Sequence variants of a minibinder against an Oscillibacter DUF3783 domain-containing protein

The target is a DUF3783 domain-containing protein from Oscillibacter.

Target sequence: MAGKILLFGFEDLPAILAVSAAAEPFGAEAVPVARGDYGRPIAALAGLEGGAGVPYAGGPLGGRMMVLCGLEDRLAALLPVLAQAGAGPDCLKAVLTDHNRGWNALRLFEELSRERRALSGK

Starting binder sequence: NLEDKGFTYSAEVQAIKNIVEAALEQNPGLTREELKEKLENIRDNSSPEDMNDDLIDLFKKLLGPEVEAFFDKLEGVKIEPEDLIDFIIDILN

Co-folded model of the target and the binder:
Amino acid sequence: MAGKILLFGFEDLPAILAVSAAAEPFGAEAVPVARGDYGRPIAALAGLEGGAGVPYAGGPLGGRMMVLCGLEDRLAALLPVLAQAGAGPDCLKAVLTDHNRGWNALRLFEELSRERRALSGK
Amino acid sequence: NLEDKGFTYSAEVQAIKNIVEAALEQNPGLTREELKEKLENIRDNSSPEDMNDDLIDLFKKLLGPEVEAFFDKLEGVKIEPEDLIDFIIDILN
């Protein structure tokens, strides 16, 4: 499938453009996700299936997150480039998998936050 | 289920898995057990202040110098070198 990077909590246009430019050589399209869509399944946001999900009217996630779709074979080269573009370790990053594809952005952000705390020894 | 044991979804974790597999693919004479032994040796014998550099040097020998940029960016995740080595050993089991 074509590579996509879903962007959550990226509210600064220069930041979105920097990620988009960094992703282009990897054949990846950056796709900003509006807060109103945070209730939709991740796979639907990636264009892999339908699904309106539950409308979302709540607050922001509390940080930046991205979901990398179809880029699994390029992660080791891509991640340093994303960090150089301003999306480093302070931006949570997931890979779209069969396990998480039905989750919405809120659940994914919570799970990634928990994993990050576990990796950091706290 | 390995996901239930704690490390499942982050792109950084998946990249570590991919690096381990690439190291084995690009070094056909290297077995999973031999790589595990090299990692155990670093974990058991390197000083704490050298351990991360020793880990990076191992993967630079296996994959070339470009891999260092990835490990440098992992420093922001603040994973301890010993824990990273244990994680890689788990991938090899």
């Amino acid at each position: 499938m074509a590579g996509k990077i879903l962007l959550f909590g990226f509210e600064d246009l220069p930041a979105i453009l920097a990620v988009s430019a960094a992703a282009e050589p990897f054949g990846a399209e950056a796709v900003p996700v509006a807060r109103g869509d945070y209730g939709r399944p991740i796979a639907a946001l990636a264009g892999l299936e339908g699904g309106a999900g539950v409308p979302y009217a709540g607050g922001p996630l509390g940080g930046r997150m991205m979901v990398l779709c179809g880029l699994e074979d390029r992660l080791a080269a891509l991640l340093p480039v994303l960090a150089q573009a301003g999306a480093g370790p302070d931006c949570l990053k997931a890979v779209l998998t069969d396990h998480n594809r039905g989750w919405n952005a809120l659940r994914l952000f919570e799970e990634l936050s928990r994993e990050r705390r576990a990796l950091s020894g706290k | 289920n390995l996901e239930d044991k704690g490390f499942t979804y982050s792109a950084e974790v998946q990249a570590i898995k991919n690096i381990v597999e690439a190291a084995l693919e690009q070094n056909p004479g290297l077995t999973r057990e031999e790589l595990k032994e090299k990692l155990e040796n670093i974990r058991d014998n390197s000083s704490p202040e050298d351990m991360n550099d020793d880990l990076i040097d191992l993967f630079k020998k296996l994959l070339g110098p470009e891999v260092e940029a990835f490990f440098d960016k992992l420093e922001g995740v603040k994973i301890e070198p010993e824990d990273l080595i244990d994680f890689i050993i788990d991938i090899l089991n």

All structures and binding effects described here are computational predictions that would have to be confirmed by experiment.

Ser10Glu, in the binder loop preceding helix 1, ranks lower than the starting design, which remains the incumbent. Ser10 hydrogen bonds to target Glu115 through both backbone and side chain, whereas the mutant cannot be placed reliably on the target. A likely cause is that glutamate replaces a small hydrogen-bond donor with a negative charge beside another carboxylate.

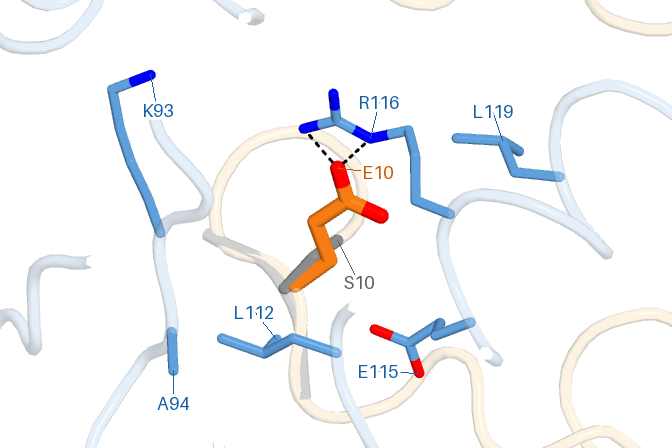
Ser10Glu is shown near target Lys93, Glu115 and Arg116, with the old side chain in gray, the new one in orange and target residues in blue. Only one of the repeated predictions is pictured each time, with dashes for its possible hydrogen bonds; the discussion ignores those that don't recur across predictions.

With Ala15Met, in binder helix 1, computed binding goes down sharply. Ala15 rests against target Leu75, and the methionine mutant has no dependable binding geometry. The helix may lie too close to the target here to accommodate a long side chain.

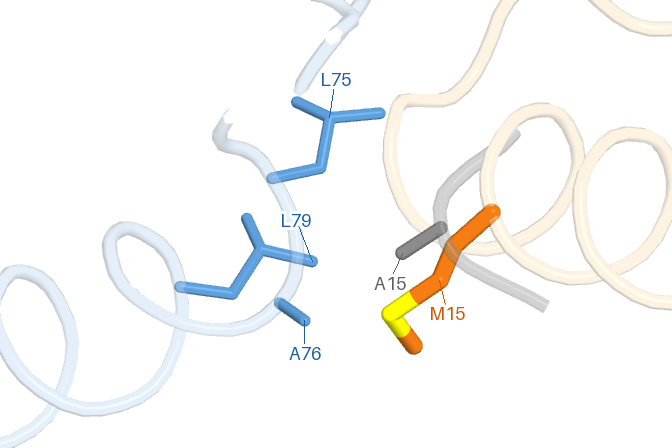
Ala15Met is shown with target Leu75, Ala76 and Leu79.

Ala11Gly, at the start of helix 1, ranks far worse. Ala11 contacts target Leu79 and Lys93, and its backbone hydrogen bonds to that of Lys93. The mutant's placement is uncertain. Glycine removes the methyl group and makes the chain more flexible, which could undermine both the packing and the backbone pairing.

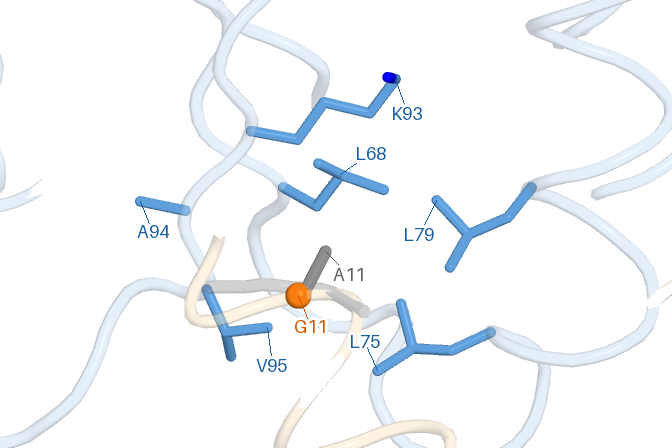
Ala11Gly is overlaid on the incumbent's pose, near target Leu79, Lys93 and Val95.

The predicted effect of Ala15Val is negative. The alanine's fit against target Leu75 gives way to a complex that cannot be modelled with confidence. Valine is shorter than methionine, but it branches close to the backbone and suits helices less well than alanine. Together, the two mutants suggest that this position needs a small residue.

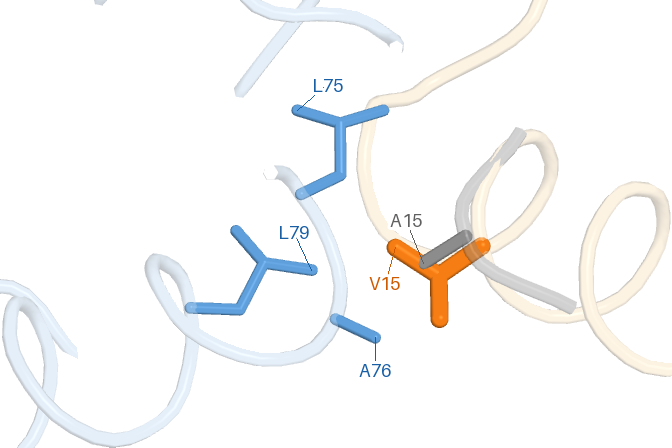
Ala15Val appears beside target Leu75, Ala76 and Leu79.

Phe7Leu, in the loop before helix 1, leaves computed binding about the same and is not kept. Phe7 only grazes target Glu115, while leucine lies against both Glu115 and Leu119 of the target. The closer contact brings no evident advantage, suggesting a peripheral position.

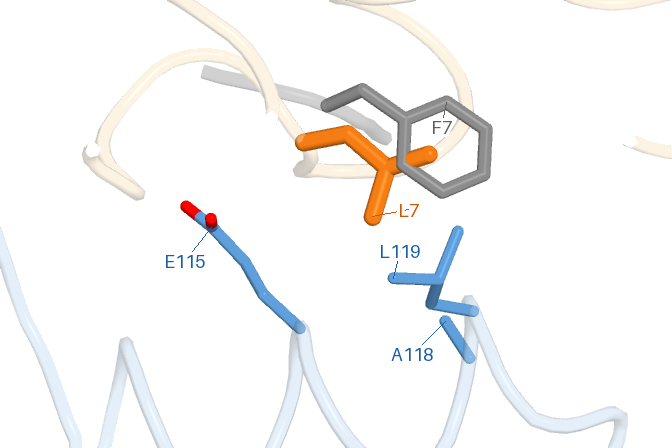
Phe7Leu is shown with target Glu115, Ala118 and Leu119.

Glu12Leu, in helix 1, ranks far lower than the incumbent. Glu12 forms salt bridges with target Lys93 and Arg116, and no convincing complex emerges with leucine. A hydrocarbon side chain cannot pair with these positive charges, which probably accounts for the loss.

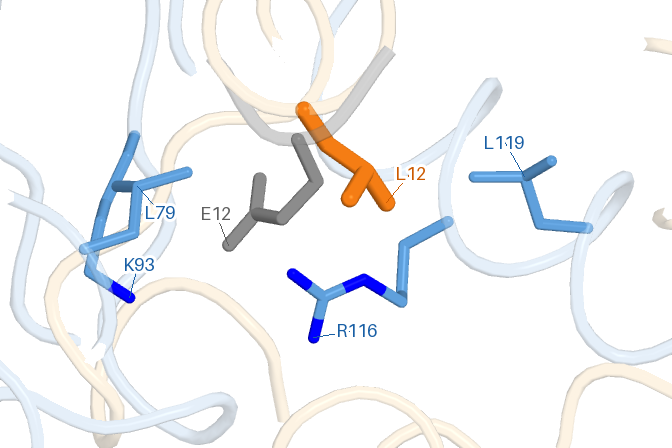
Glu12Leu is overlaid on the incumbent's pose, near target Lys93 and Arg116.

Phe7Asn ranks about level with the incumbent and is set aside. In place of the faint contact with target Glu115, asparagine meets target His99. Elsewhere, binder Asp4 gains a salt bridge with target Arg107, and binder Tyr9 loses its backbone hydrogen bond to target Glu115. These shifts may offset one another.

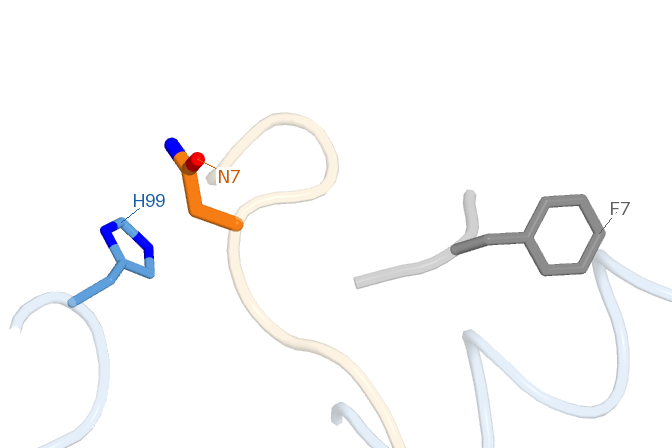
Phe7Asn is shown near target His99, with the earlier binder overlaid on the mutant's pose.

For Phe70Leu, in binder helix 4, the predicted effect is roughly neutral, and phenylalanine stays. Phe70 sits at the edge of contact with target Ala76, Leu79 and Pro80, while leucine settles against the first two. Either hydrophobic side chain appears adequate beside this nonpolar patch.

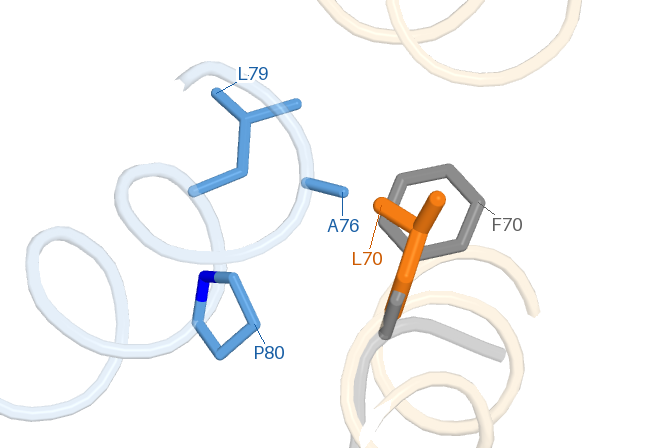
Phe70Leu appears with target Ala76, Leu79 and Pro80.

Glu12Gly sends computed binding down steeply. The carboxylate that paired with target Lys93 and Arg116 is gone, and the binder's position becomes unclear. Glycine may also weaken helix 1, but helix-friendly leucine fares badly too, so loss of the charge is the simpler shared explanation.

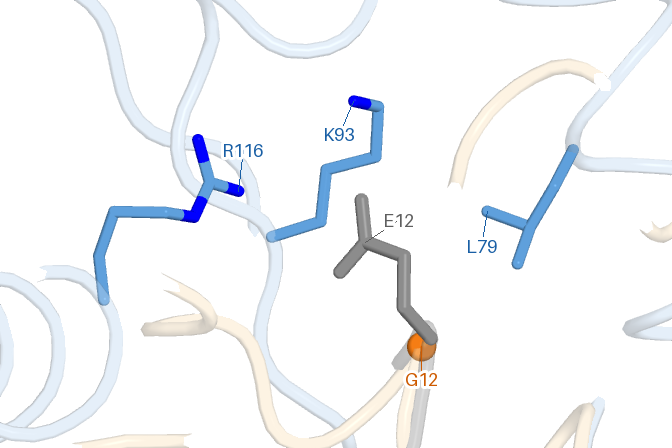
Glu12Gly is overlaid on the incumbent's pose, beside target Leu79, Lys93 and Arg116.

Tyr9Asn, in the loop before helix 1, ranks much worse. Tyr9 lies against target His99, Asn100 and Trp103, while its backbone hydrogen bonds to the backbone of target Val95 and to target Glu115. No reliable arrangement is found for the mutant. Small, polar asparagine probably offers too little nonpolar surface to anchor the loop.

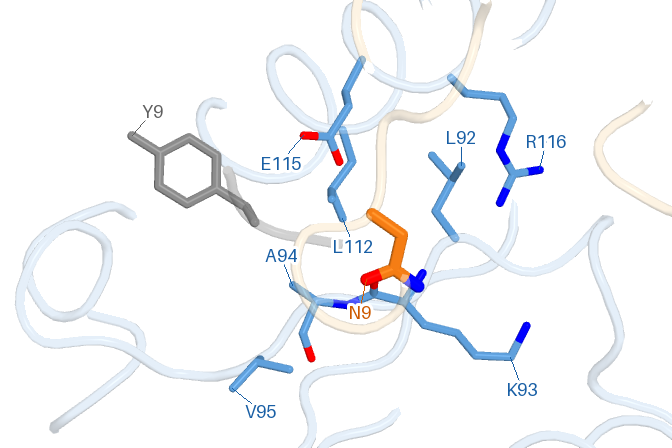
Tyr9Asn is overlaid on the incumbent's pose, near target Val95, Leu112 and Glu115.

Tyr9Leu ranks far higher and becomes the incumbent. Leucine preserves the backbone hydrogen bonds to target Val95 and Glu115 and the contacts with target Asn100 and Trp103, but exchanges target His99 for Glu111 and Leu112 on a target helix. Binder Phe7 also comes to rest on target Glu115 and Ala118. A compact aliphatic group seems to fit between target Trp103 and Leu112 better than the long aromatic one. Since asparagine is similar to leucine in size, hydrophobic character probably matters as well as shape.

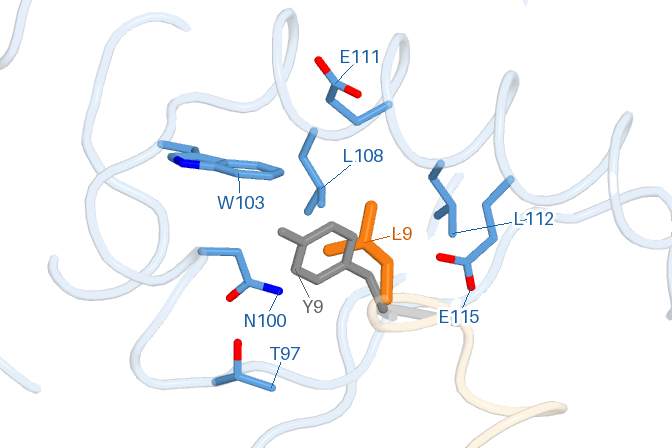
Tyr9Leu is shown among target Asn100, Trp103, Leu108, Glu111 and Leu112.

On the Leu9 background, Ala69Val in helix 4 makes little difference to computed binding and is not carried forward. Alanine and valine both contact target Pro80. The additional methyl groups appear to be tolerated without reaching a new partner.

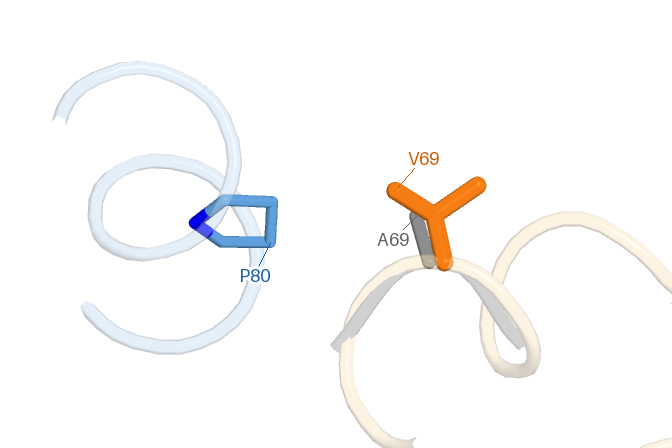
Ala69Val appears next to target Pro80.

Phe70Met ranks worse than the incumbent. Methionine lies against target Ala76, Leu79 and Pro80, which phenylalanine only brushes, so the contacts do not explain the decline. One possibility is that the more flexible side chain supports the binder's own fold less well than phenylalanine or leucine.

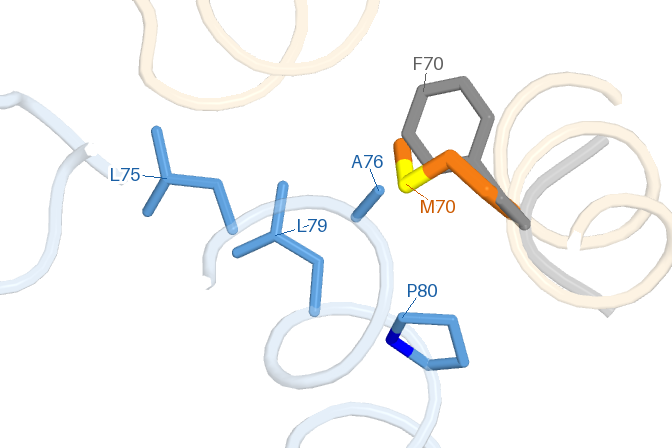
Phe70Met is shown with target Ala76, Leu79 and Pro80.

With Gln14Lys, in helix 1, the ranking is essentially unchanged, and glutamine is retained. Both residues contact target Leu75 and Val95. These nonpolar partners may depend mainly on the methylene groups that the two side chains share, with little preference between an amide and a charged tip.

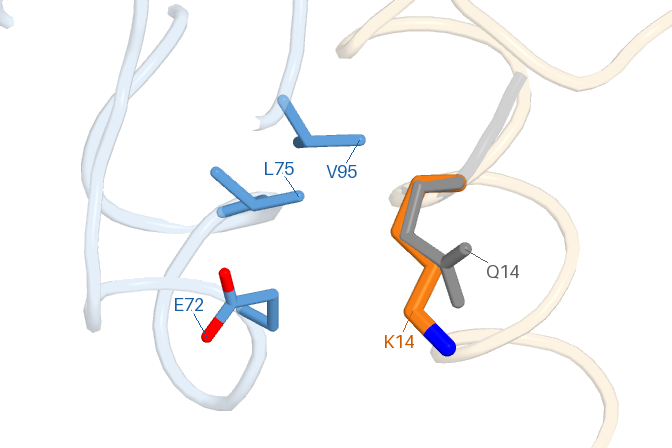
Gln14Lys appears with target Glu72, Leu75 and Val95.

Lys78Phe, in the loop after helix 4, has a positive predicted effect and joins Tyr9Leu in the incumbent. Lys78 hardly reaches target Ser120, whereas phenylalanine rests on target Leu119. Binder Phe70 also gains contact with target Ala76, as does binder Ile79 with target Ser120. Covering the target leucine with an aromatic ring plausibly buries more nonpolar surface, and the accompanying adjustments may contribute.

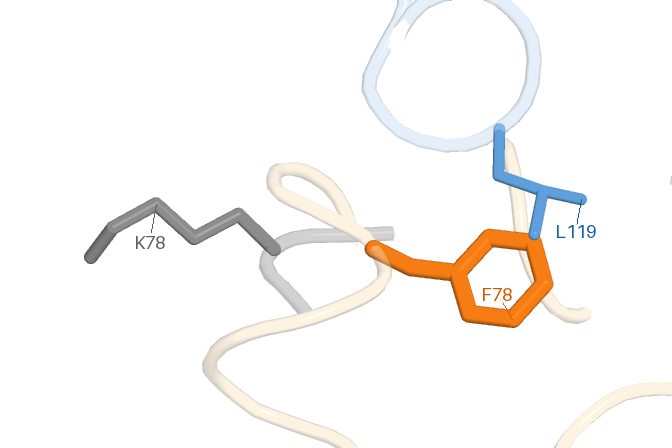
Lys78Phe is shown beside target Leu119.

With Lys73Tyr, in helix 4, computed binding goes up, and this change is added to the incumbent. Tyrosine keeps the lysine's contacts with target Pro80 and Ala83, extends to target Leu79, Gly88 and Pro89, and hydrogen bonds to target Lys93. Its ring seems well matched to this largely nonpolar junction of helix and loop, with the hydroxyl available for a polar partner. Relative to the previous incumbent, binder Ser10 gains a hydrogen bond to target Glu115, and binder Ala15 and Val77 gain contacts with target Ala76 and Pro89, respectively. Binder Glu12 loses its salt bridge to target Lys93, so that pairing appears dispensable in this setting, where the bridge to target Arg116 persists.

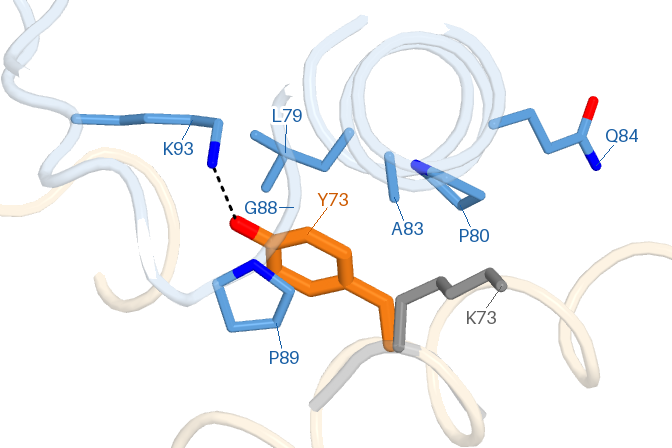
Lys73Tyr is shown among target Leu79, Pro80, Ala83, Gly88, Pro89 and Lys93.

Phe7Tyr ranks about the same as the new incumbent and is not adopted. Either ring lies against target Glu115, Ala118 and Leu119, and the added hydroxyl makes no new hydrogen bond to the target. Binder Val77 gains contact with target Leu119, while binder Ile79 loses contact with target Ser120. Position 7 again appears permissive.

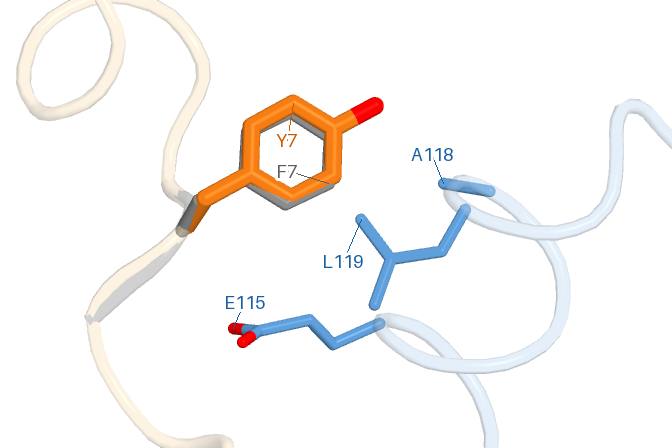
Phe7Tyr appears with target Glu115, Ala118 and Leu119.

The predicted effect of Ala11Val is close to neutral, so alanine stays. In the incumbent, Ala11 touches target Lys93 and pairs with its backbone. Valine preserves both interactions and also reaches target Leu68, Leu75, Leu79, Ala94 and Val95. Binder Phe70 gains contact with target Leu79, but binder Tyr73 loses contact with target Pro80. There is apparently room for valine, although the contacts leave it unclear why the extra packing brings no gain.

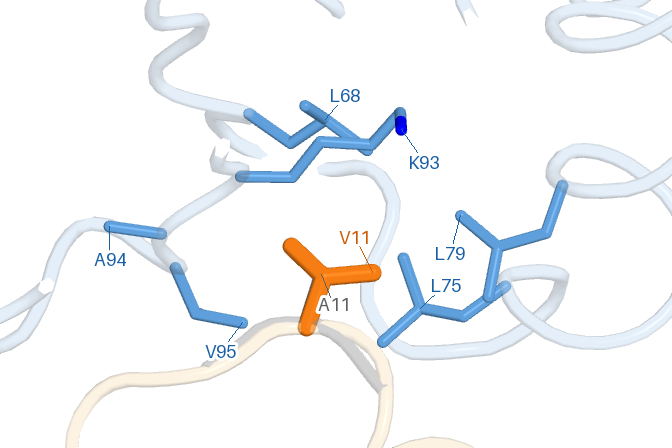
Ala11Val is shown among target Leu68, Leu75, Leu79, Lys93, Ala94 and Val95.

The best design of the series is Tyr9Leu/Lys73Tyr/Lys78Phe, which ranks far higher than the starting design and has a confidently predicted interface.

Final binder sequence: NLEDKGFTLSAEVQAIKNIVEAALEQNPGLTREELKEKLENIRDNSSPEDMNDDLIDLFKKLLGPEVEAFFDYLEGVFIEPEDLIDFIIDILN

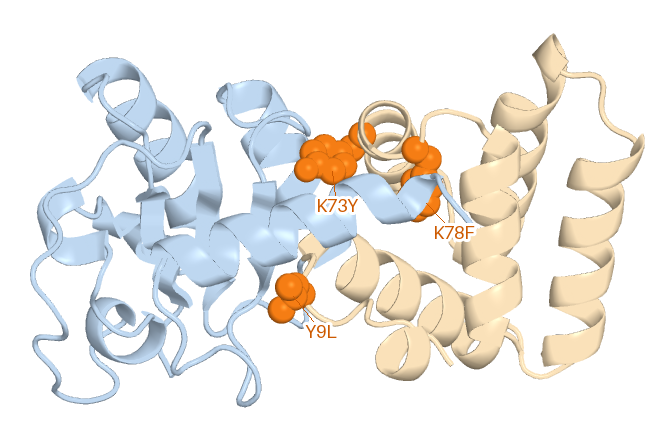
The final complex is shown with the target in pale blue, the binder in pale orange and the side chains introduced by Tyr9Leu/Lys73Tyr/Lys78Phe as orange spheres.

The predictions favor a binder anchored by residues 9 to 12, whose backbone hydrogen bonds to target Lys93, Val95 and Glu115. Position 9 does best with a compact hydrophobic side chain, leucine, set among target Trp103, Leu108 and Leu112. Position 10 suits a small hydrogen-bond donor facing target Glu115, position 11 takes alanine or valine, and position 12 favors glutamate opposite target Arg116. Farther along helix 1, a small alanine at position 15 suits the approach to target Leu75 and Ala76. Aromatic residues extend the interface, with tyrosine at position 73 spanning target Pro80, Pro89 and Lys93, and phenylalanine at position 78 covering target Leu119.

The predictions disfavor a small polar residue such as asparagine at binder position 9, glutamate at 10, glycine at 11, loss of the acid at 12, larger side chains at 15 and methionine at 70. Positions 7, 14 and 69 tolerate the changes tried without benefiting from them, as does position 70 with leucine, and added contact alone does not reliably raise computed binding.